# Editing a minibinder against the flagellar protein FlbD

The target was FlbD, a bacterial flagellar protein, possibly represented here by a single domain. Its binding site combined a polar patch, a helix bearing exposed hydrophobic side chains, and the loop following that helix.

Target sequence: MIKLTKTDGRELLLNPDLIEIVEEAPDTHITLNNGHRYLVLESAMEIREKIIFFRAEIQQKISGVIPFSEPG

Starting binder, 94 residues: SLAEKQEVMRMNERLNRMLYELIDKAAKPEPDWDKVIRLIKQIIRLLERLIIAAKKAGMSQDFIDYLEELHKFMIRVLSHARKWKAAAEAAANQ

Co-folded model of the target and the binder:
């Protein structure tokens, strides 16, 4: 889950895999794959950084429990 | 279509649940490596179907690229899980 802030100040927690489109015009609009749209305070760059971090975190957790090093 | 995209998203939710189940199973002090390996294989097969479905649904290239990278990563995970299984069997026979 990533945390975004709607323009009314309310928190939006969503799986970033649901995001289809991110547009700035001039406010940031996100369109989800189910057609839902949200207006958020984060920039498109901030959203992209959150997605990159989220995806890396899952892979790091897996490699933490199934190490790519040689078993000792 | 919207229906195709919704099915892709349901498959992706299942994928995410299986990834966290994998983490839980492998985090145990003495993992059942046979069950861990079976789950990894199931994840790989689901990823292969999900990539095909995502392309047919017209999902974003960023999402498809992520799935393809995750698929490559999970193949590496399978290889290493087999090494840990062999090490655990060797230790049990001592």
């Amino acid at each position: 889950m990533i945390k975004l802030t709607k323009t009314d100040g309310r928190e939006l927690l969503l799986n970033p895999d649901l995001i289809e489109i991110v547009e700035e015009a001039p406010d940031t609009h996100i369109t989800l794959n189910n057609g839902h749209r949200y207006l958020v305070l984060e920039s498109a760059m901030e959203i992209r950084e959150k997605i990159i971090f989220f995806r890396a975190e899952i892979q790091q957790k897996i490699s933490g429990v199934i190490p790519f090093s040689e078993p000792g | 279509s919207l229906a195709e995209k919704q099915e892709v998203m349901r498959m992706n939710e299942r994928l995410n649940r299986m990834l966290y189940e994998l983490i839980d199973k492998a985090a145990k002090p003495e993992p059942d490596w046979d069950k861990v390996i079976r789950l990894i294989k199931q994840i790989i097969r689901l990823l292969e179907r999900l990539i095909i479905a995502a392309k047919k649904a017209g999902m974003s290239q960023d999402f498809i690229d992520y799935l393809e990278e995750l698929h490559k990563f999970m193949i590496r995970v399978l290889s290493h899980a087999r090494k840990w299984k062999a090490a655990a069997e060797a230790a049990a026979n001592q």

The binder's first helix reached the polar patch at target D17, E20 and N33, then lay against target I62, V65 and I66. Its third helix ran from target R55 to the loop residues F68 and P71.

All structures and binding changes described here came from computation, and none was checked by experiment. Each variant was built on, and compared with, the best design so far, called the reference.

## N16Y/E69Q/H80Y

N16Y/E69Q/H80Y was predicted to stabilize the complex. In the first helix, N16 had only grazed the target, whereas the longer Y16 hydrogen-bonded to target D17 and packed on F54. In the third, Q69 gained a hydrogen bond to target Q59. Y80 gave up the histidine's hydrogen bond to the target F68 backbone but packed on both F68 and S69. Their separate contributions were unresolved, and all three were carried into the new reference.

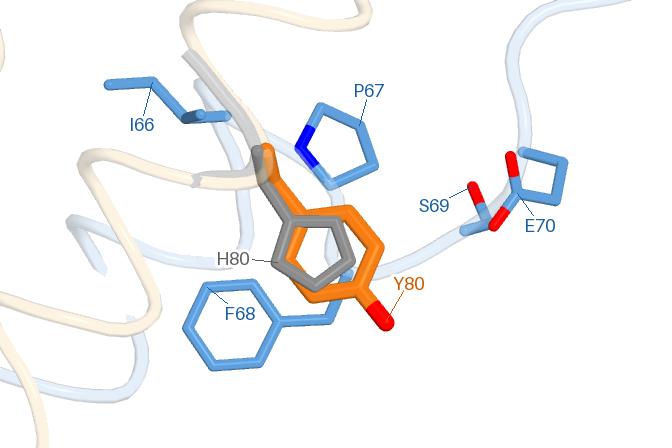
H80Y near target F68 and S69, with the old side chain gray, the new one orange and target residues blue. Throughout, dashed lines are the polar contacts of just the one model drawn; only those that persist from model to model count as bonds in the text.

## A26L/M59E/Q69E

The predicted effect of A26L/M59E/Q69E was strongly negative. L26 covered the same target V65 and I66 as alanine, while its neighbor L22 lost I66, possibly through crowding. In a binder loop, E59 lost the methionine's packing on target N33, and E69 no longer hydrogen-bonded to target Q59. The reference stayed.

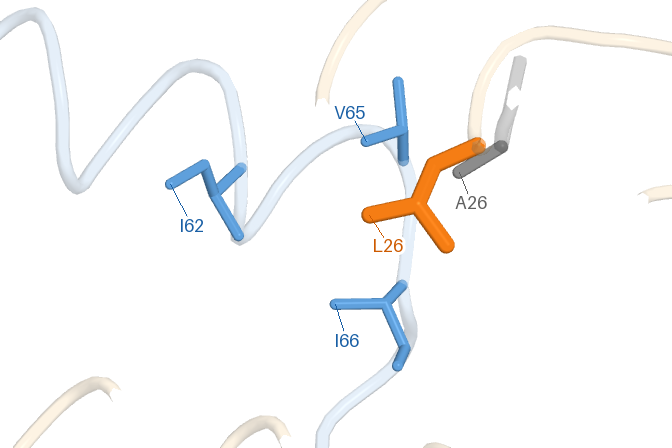
A26L beside target I62, V65 and I66.

## Y66E/M74I

Y66E/M74I was predicted to destabilize the complex and was dropped. E66 kept the tyrosine's packing on target R55 and added a salt bridge, but binder D62 lost its own bridge to that arginine. I74, like methionine, hardly reached target I62. The new charge pair merely replaced an old one, while packing on target I66 and N33 diminished.

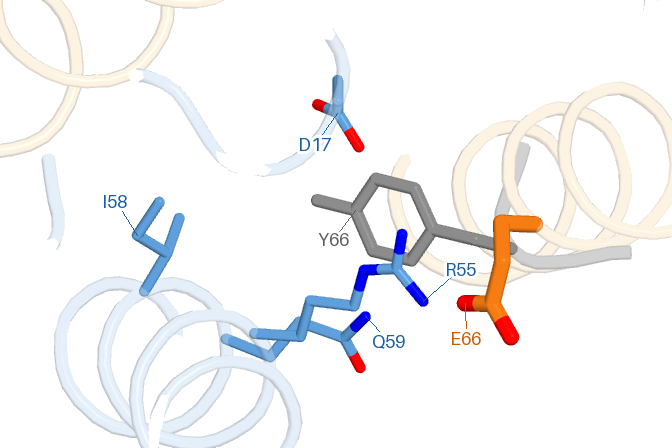
Y66E with target D17, R55, I58 and Q59.

## A26I/F63Y/Y80F

For A26I/F63Y/Y80F, the predicted effect was negative, so the reference stood. Each new side chain kept its predecessor's target partners: V65 and I66 for I26, D17 for Y63, and F68 and S69 for F80. However, binder L22 and V77 both lost target I66. As with A26L, extra bulk at position 26 may have displaced neighbors, though neither edit was tested alone.

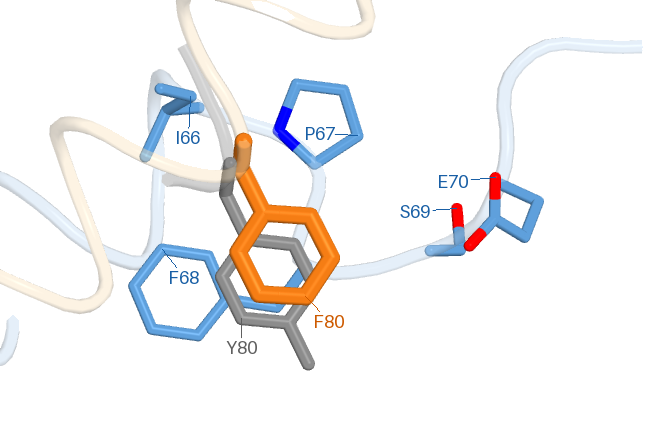
Y80F along the target loop from I66 to E70.

## Y16L/W33F/V36R

Y16L/W33F/V36R was predicted to destabilize the complex severely and was discarded. No reliable binding arrangement emerged, leaving the new contacts unknown. Leucine could not supply the hydrogen bond that Y16 made to target D17. In the second helix, W33 and V36 had only brushed target I66, so edits there may instead have disturbed the binder's fold.

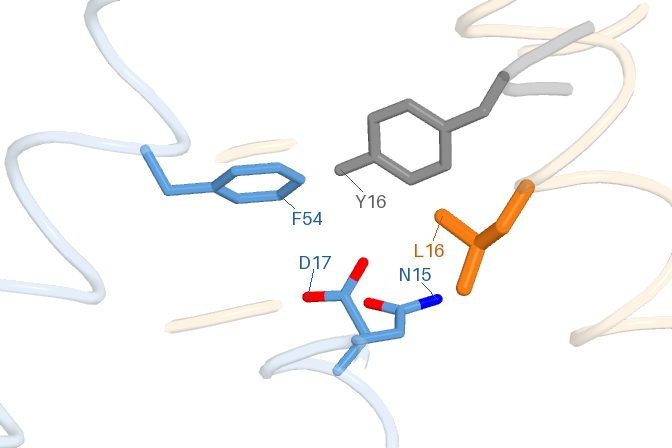
Y16L near target N15, D17 and F54, with the variant laid onto the earlier design's pose.

## F73D

On its own, F73D had a negative predicted effect and was not kept. The third-helix phenylalanine had packed across target Q59, I62 and F68. Aspartate offered only a hydrogen bond to Q59, and binder Q69 lost its bond to that residue. A small, charged side chain probably left this largely hydrophobic surface poorly covered.

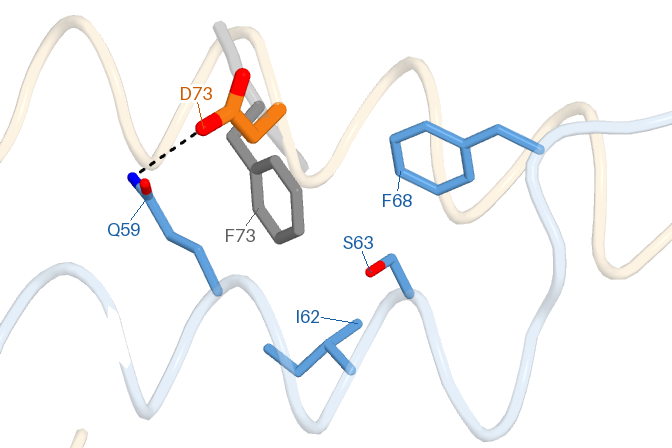
F73D facing target Q59, I62, S63 and F68.

## Y20Q/S60V

Y20Q/S60V was predicted to stabilize the complex and became the reference. Q20 surrendered the tyrosine's packing on target I58, while V60, in a loop, packed on target E20 where serine had made no lasting contact. Binder M9 and Y16 also gained packing on target D17, and N12 hydrogen-bonded to target N15. A closer fit at the polar patch may have outweighed the loss.

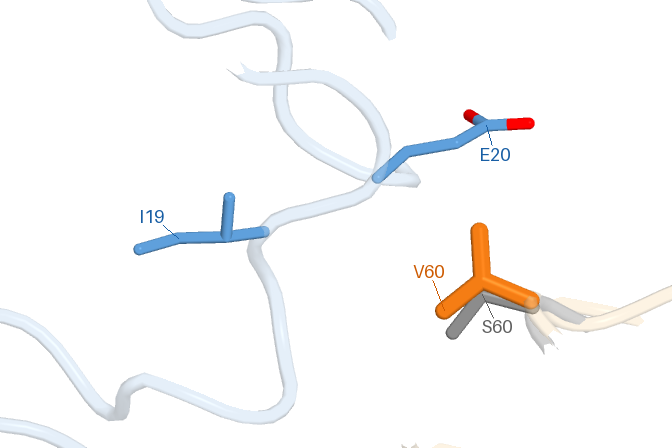
S60V next to target I19 and E20.

## M59S/V60R

The predicted effect of M59S/V60R was negative, and neither edit was retained. The short S59 lost the methionine's contact with target N33. R60 packed on target E20 as valine had, without forming a salt bridge despite the opposite charge. Binder M9 also lost target D17, and N12 its bond to target N15, suggesting a loosened patch.

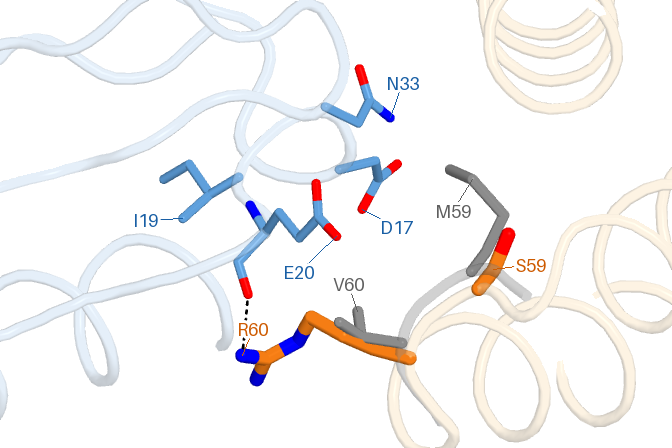
V60R and M59S near target D17, I19, E20 and N33.

## Y80L/A81E

With Y80L/A81E, the complex was predicted to be destabilized, leaving the reference unchanged. L80 kept target F68 but lacked the tyrosine's contact with S69. A81 had grazed target I66, whereas E81 found no stable partner. Binder A26 and W33 lost I66 too, so a smaller side chain and a new charge may together have unsettled this hydrophobic region.

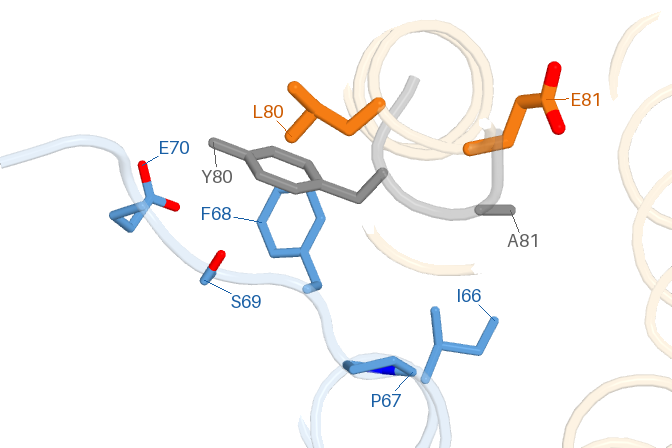
Y80L and A81E beside target residues I66 to E70.

## Y16I

Y16I alone had a strongly negative predicted effect and was rejected. Tyrosine had hydrogen-bonded to target D17 while packing on D17, F54 and I58; isoleucine only skimmed N15, D17 and F54. Since asparagine had also made little contact, the position appeared to need tyrosine's combination of reach, aromatic surface and hydroxyl group.

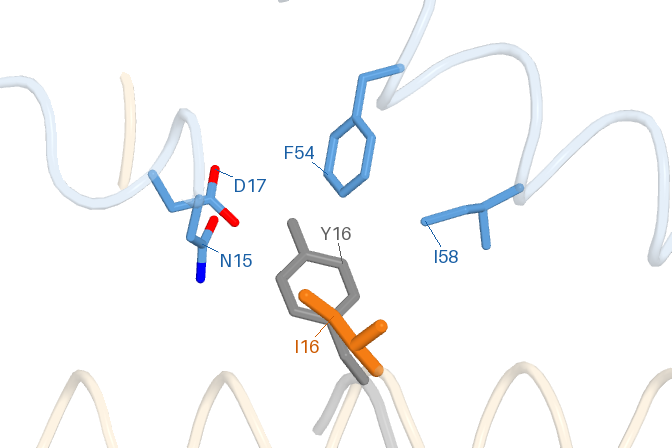
Y16I with target N15, D17, F54 and I58.

## D62E

D62E left predicted stability essentially unchanged and was not adopted. Aspartate, in the third helix, had formed a salt bridge with target R55, which the longer glutamate scarcely contacted. That bridge therefore seemed to contribute little, as is common for charge pairs exposed to water.

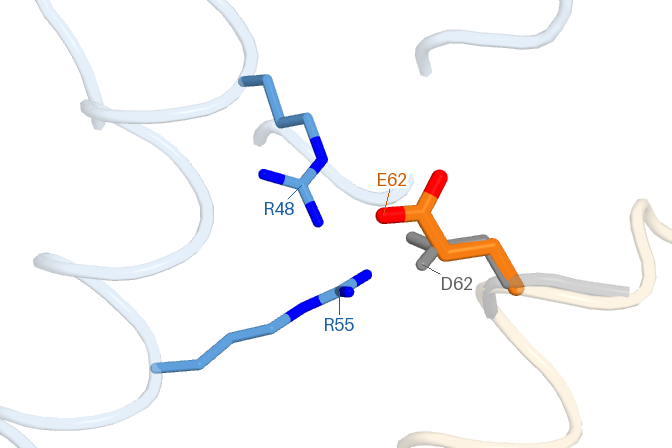
D62E near target R48 and R55.

## K5Y/L22K/D62P

K5Y/L22K/D62P was predicted to destabilize the complex greatly, and the reference remained. The variant could not be placed on the target with confidence. Tyrosine removed the charge that paired K5 with target E20, lysine put a charge where L22 had packed on target I62 and I66, and proline could have distorted the third helix. Any of these might have contributed.

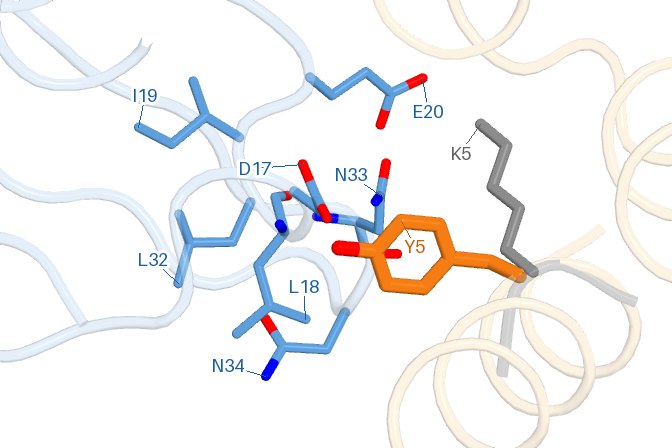
K5Y near target E20 and N33, with the variant superimposed on the earlier design's pose.

## K5R/L19R/V36P

The predicted effect of K5R/L19R/V36P was strongly negative, and it was set aside. Although still positive, R5 lost the salt bridge to target E20. R19 packed on target I58 and I62 more than leucine had, but brought a charge to a hydrophobic surface. P36 lost valine's faint contact with target I66 and may have strained the second helix. Binder Y16 also lost its hydrogen bond to target D17.

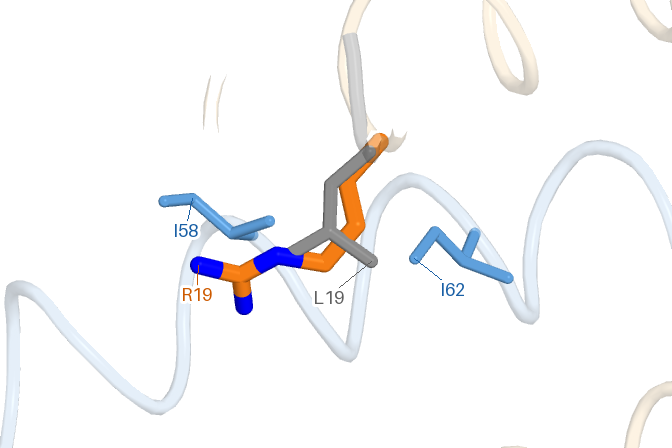
L19R against target I58 and I62.

## K5V/D62V

K5V/D62V was predicted to destabilize the complex markedly and went no further. V5 packed on target N33 instead of pairing with E20, and V62 lost the bridge to target R55. Binder V60 also lost target E20, and M9 lost target D17. Because D62E had shed the R55 bridge harmlessly, losing K5 was the likelier cause, though it was not isolated.

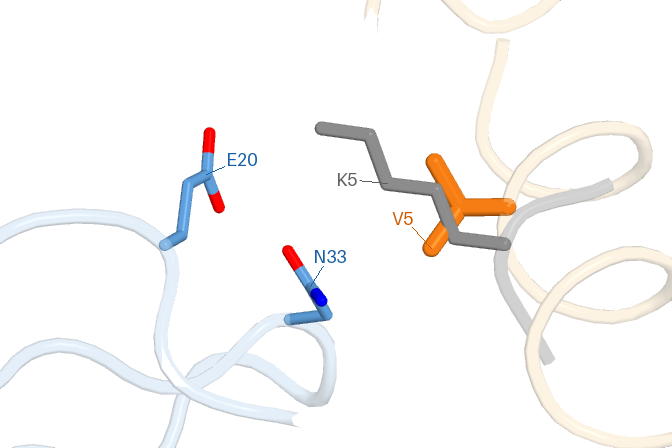
K5V beside target E20 and N33.

## N12D

N12D had a positive predicted effect and became the reference. In the first helix, aspartate kept the asparagine's hydrogen bond to target N15 and its packing on D17. However, it lost the hydrogen bond to D17 and placed two negative charges close together. These contacts did not explain the gain.

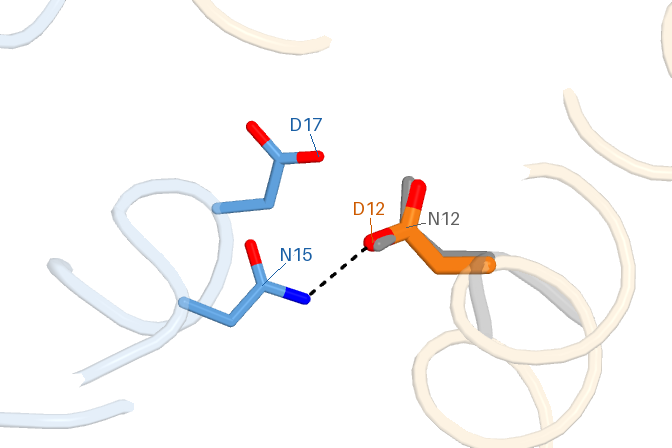
N12D with target N15 and D17.

## D12N/F63M/Y80Q

For D12N/F63M/Y80Q, a large destabilization was predicted, and the reference held. N12 regained its hydrogen bond to target D17 but undid the preceding favorable edit. M63 packed on D17 as phenylalanine had. Q80 packed on target I66, P67 and F68 and hydrogen-bonded to the P67 and S69 backbone. Those bonds may not have repaid the removal of aromatic surface at positions 63 and 80.

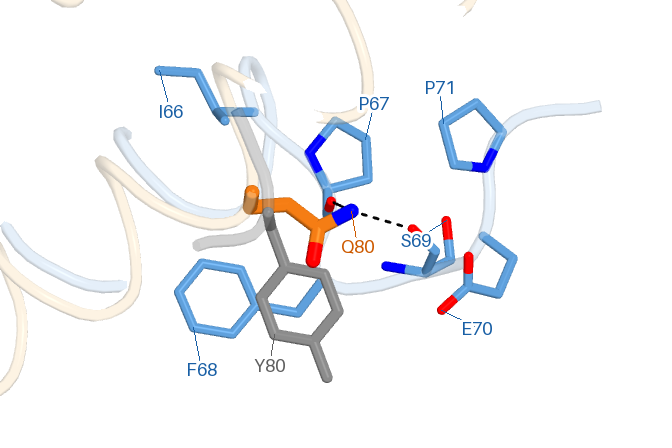
Y80Q along the target loop from I66 to P71.

## The final design

The best design overall was the N12D variant, carrying N12D/N16Y/Y20Q/S60V/E69Q/H80Y relative to the start. It was predicted to form a far more stable complex, with a confidently modelled interface.

Final sequence: SLAEKQEVMRMDERLYRMLQELIDKAAKPEPDWDKVIRLIKQIIRLLERLIIAAKKAGMVQDFIDYLEQLHKFMIRVLSYARKWKAAAEAAANQ

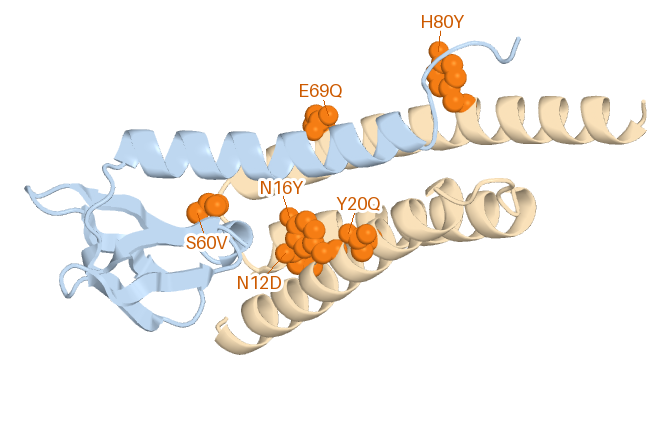
The final complex, with the target pale blue, the binder pale orange and side chains that differ from the start as orange spheres.

## What FlbD wants from a binder

The predictions favored broad hydrophobic coverage of target I62, I66 and F68, supplied by binder L22, I23, A26, F73 and V77, with Y80 and W84 along the loop. Single edits gave the clearest support to tyrosine at binder position 16, spanning target D17 and F54, and to phenylalanine at 73. They also favored aspartate over asparagine at 12, for unclear reasons.

Combined edits more tentatively favored binder K5 opposite target E20, M59 and V60 against the polar patch, and Q69 bonded to target Q59. The predictions argued against shrinking the interface aromatics at 16, 73 and 80 and, less directly, against enlarging A26, putting charges on the hydrophobic surface or introducing proline into helices. An added salt bridge or hydrogen bond did not by itself signal stronger predicted binding.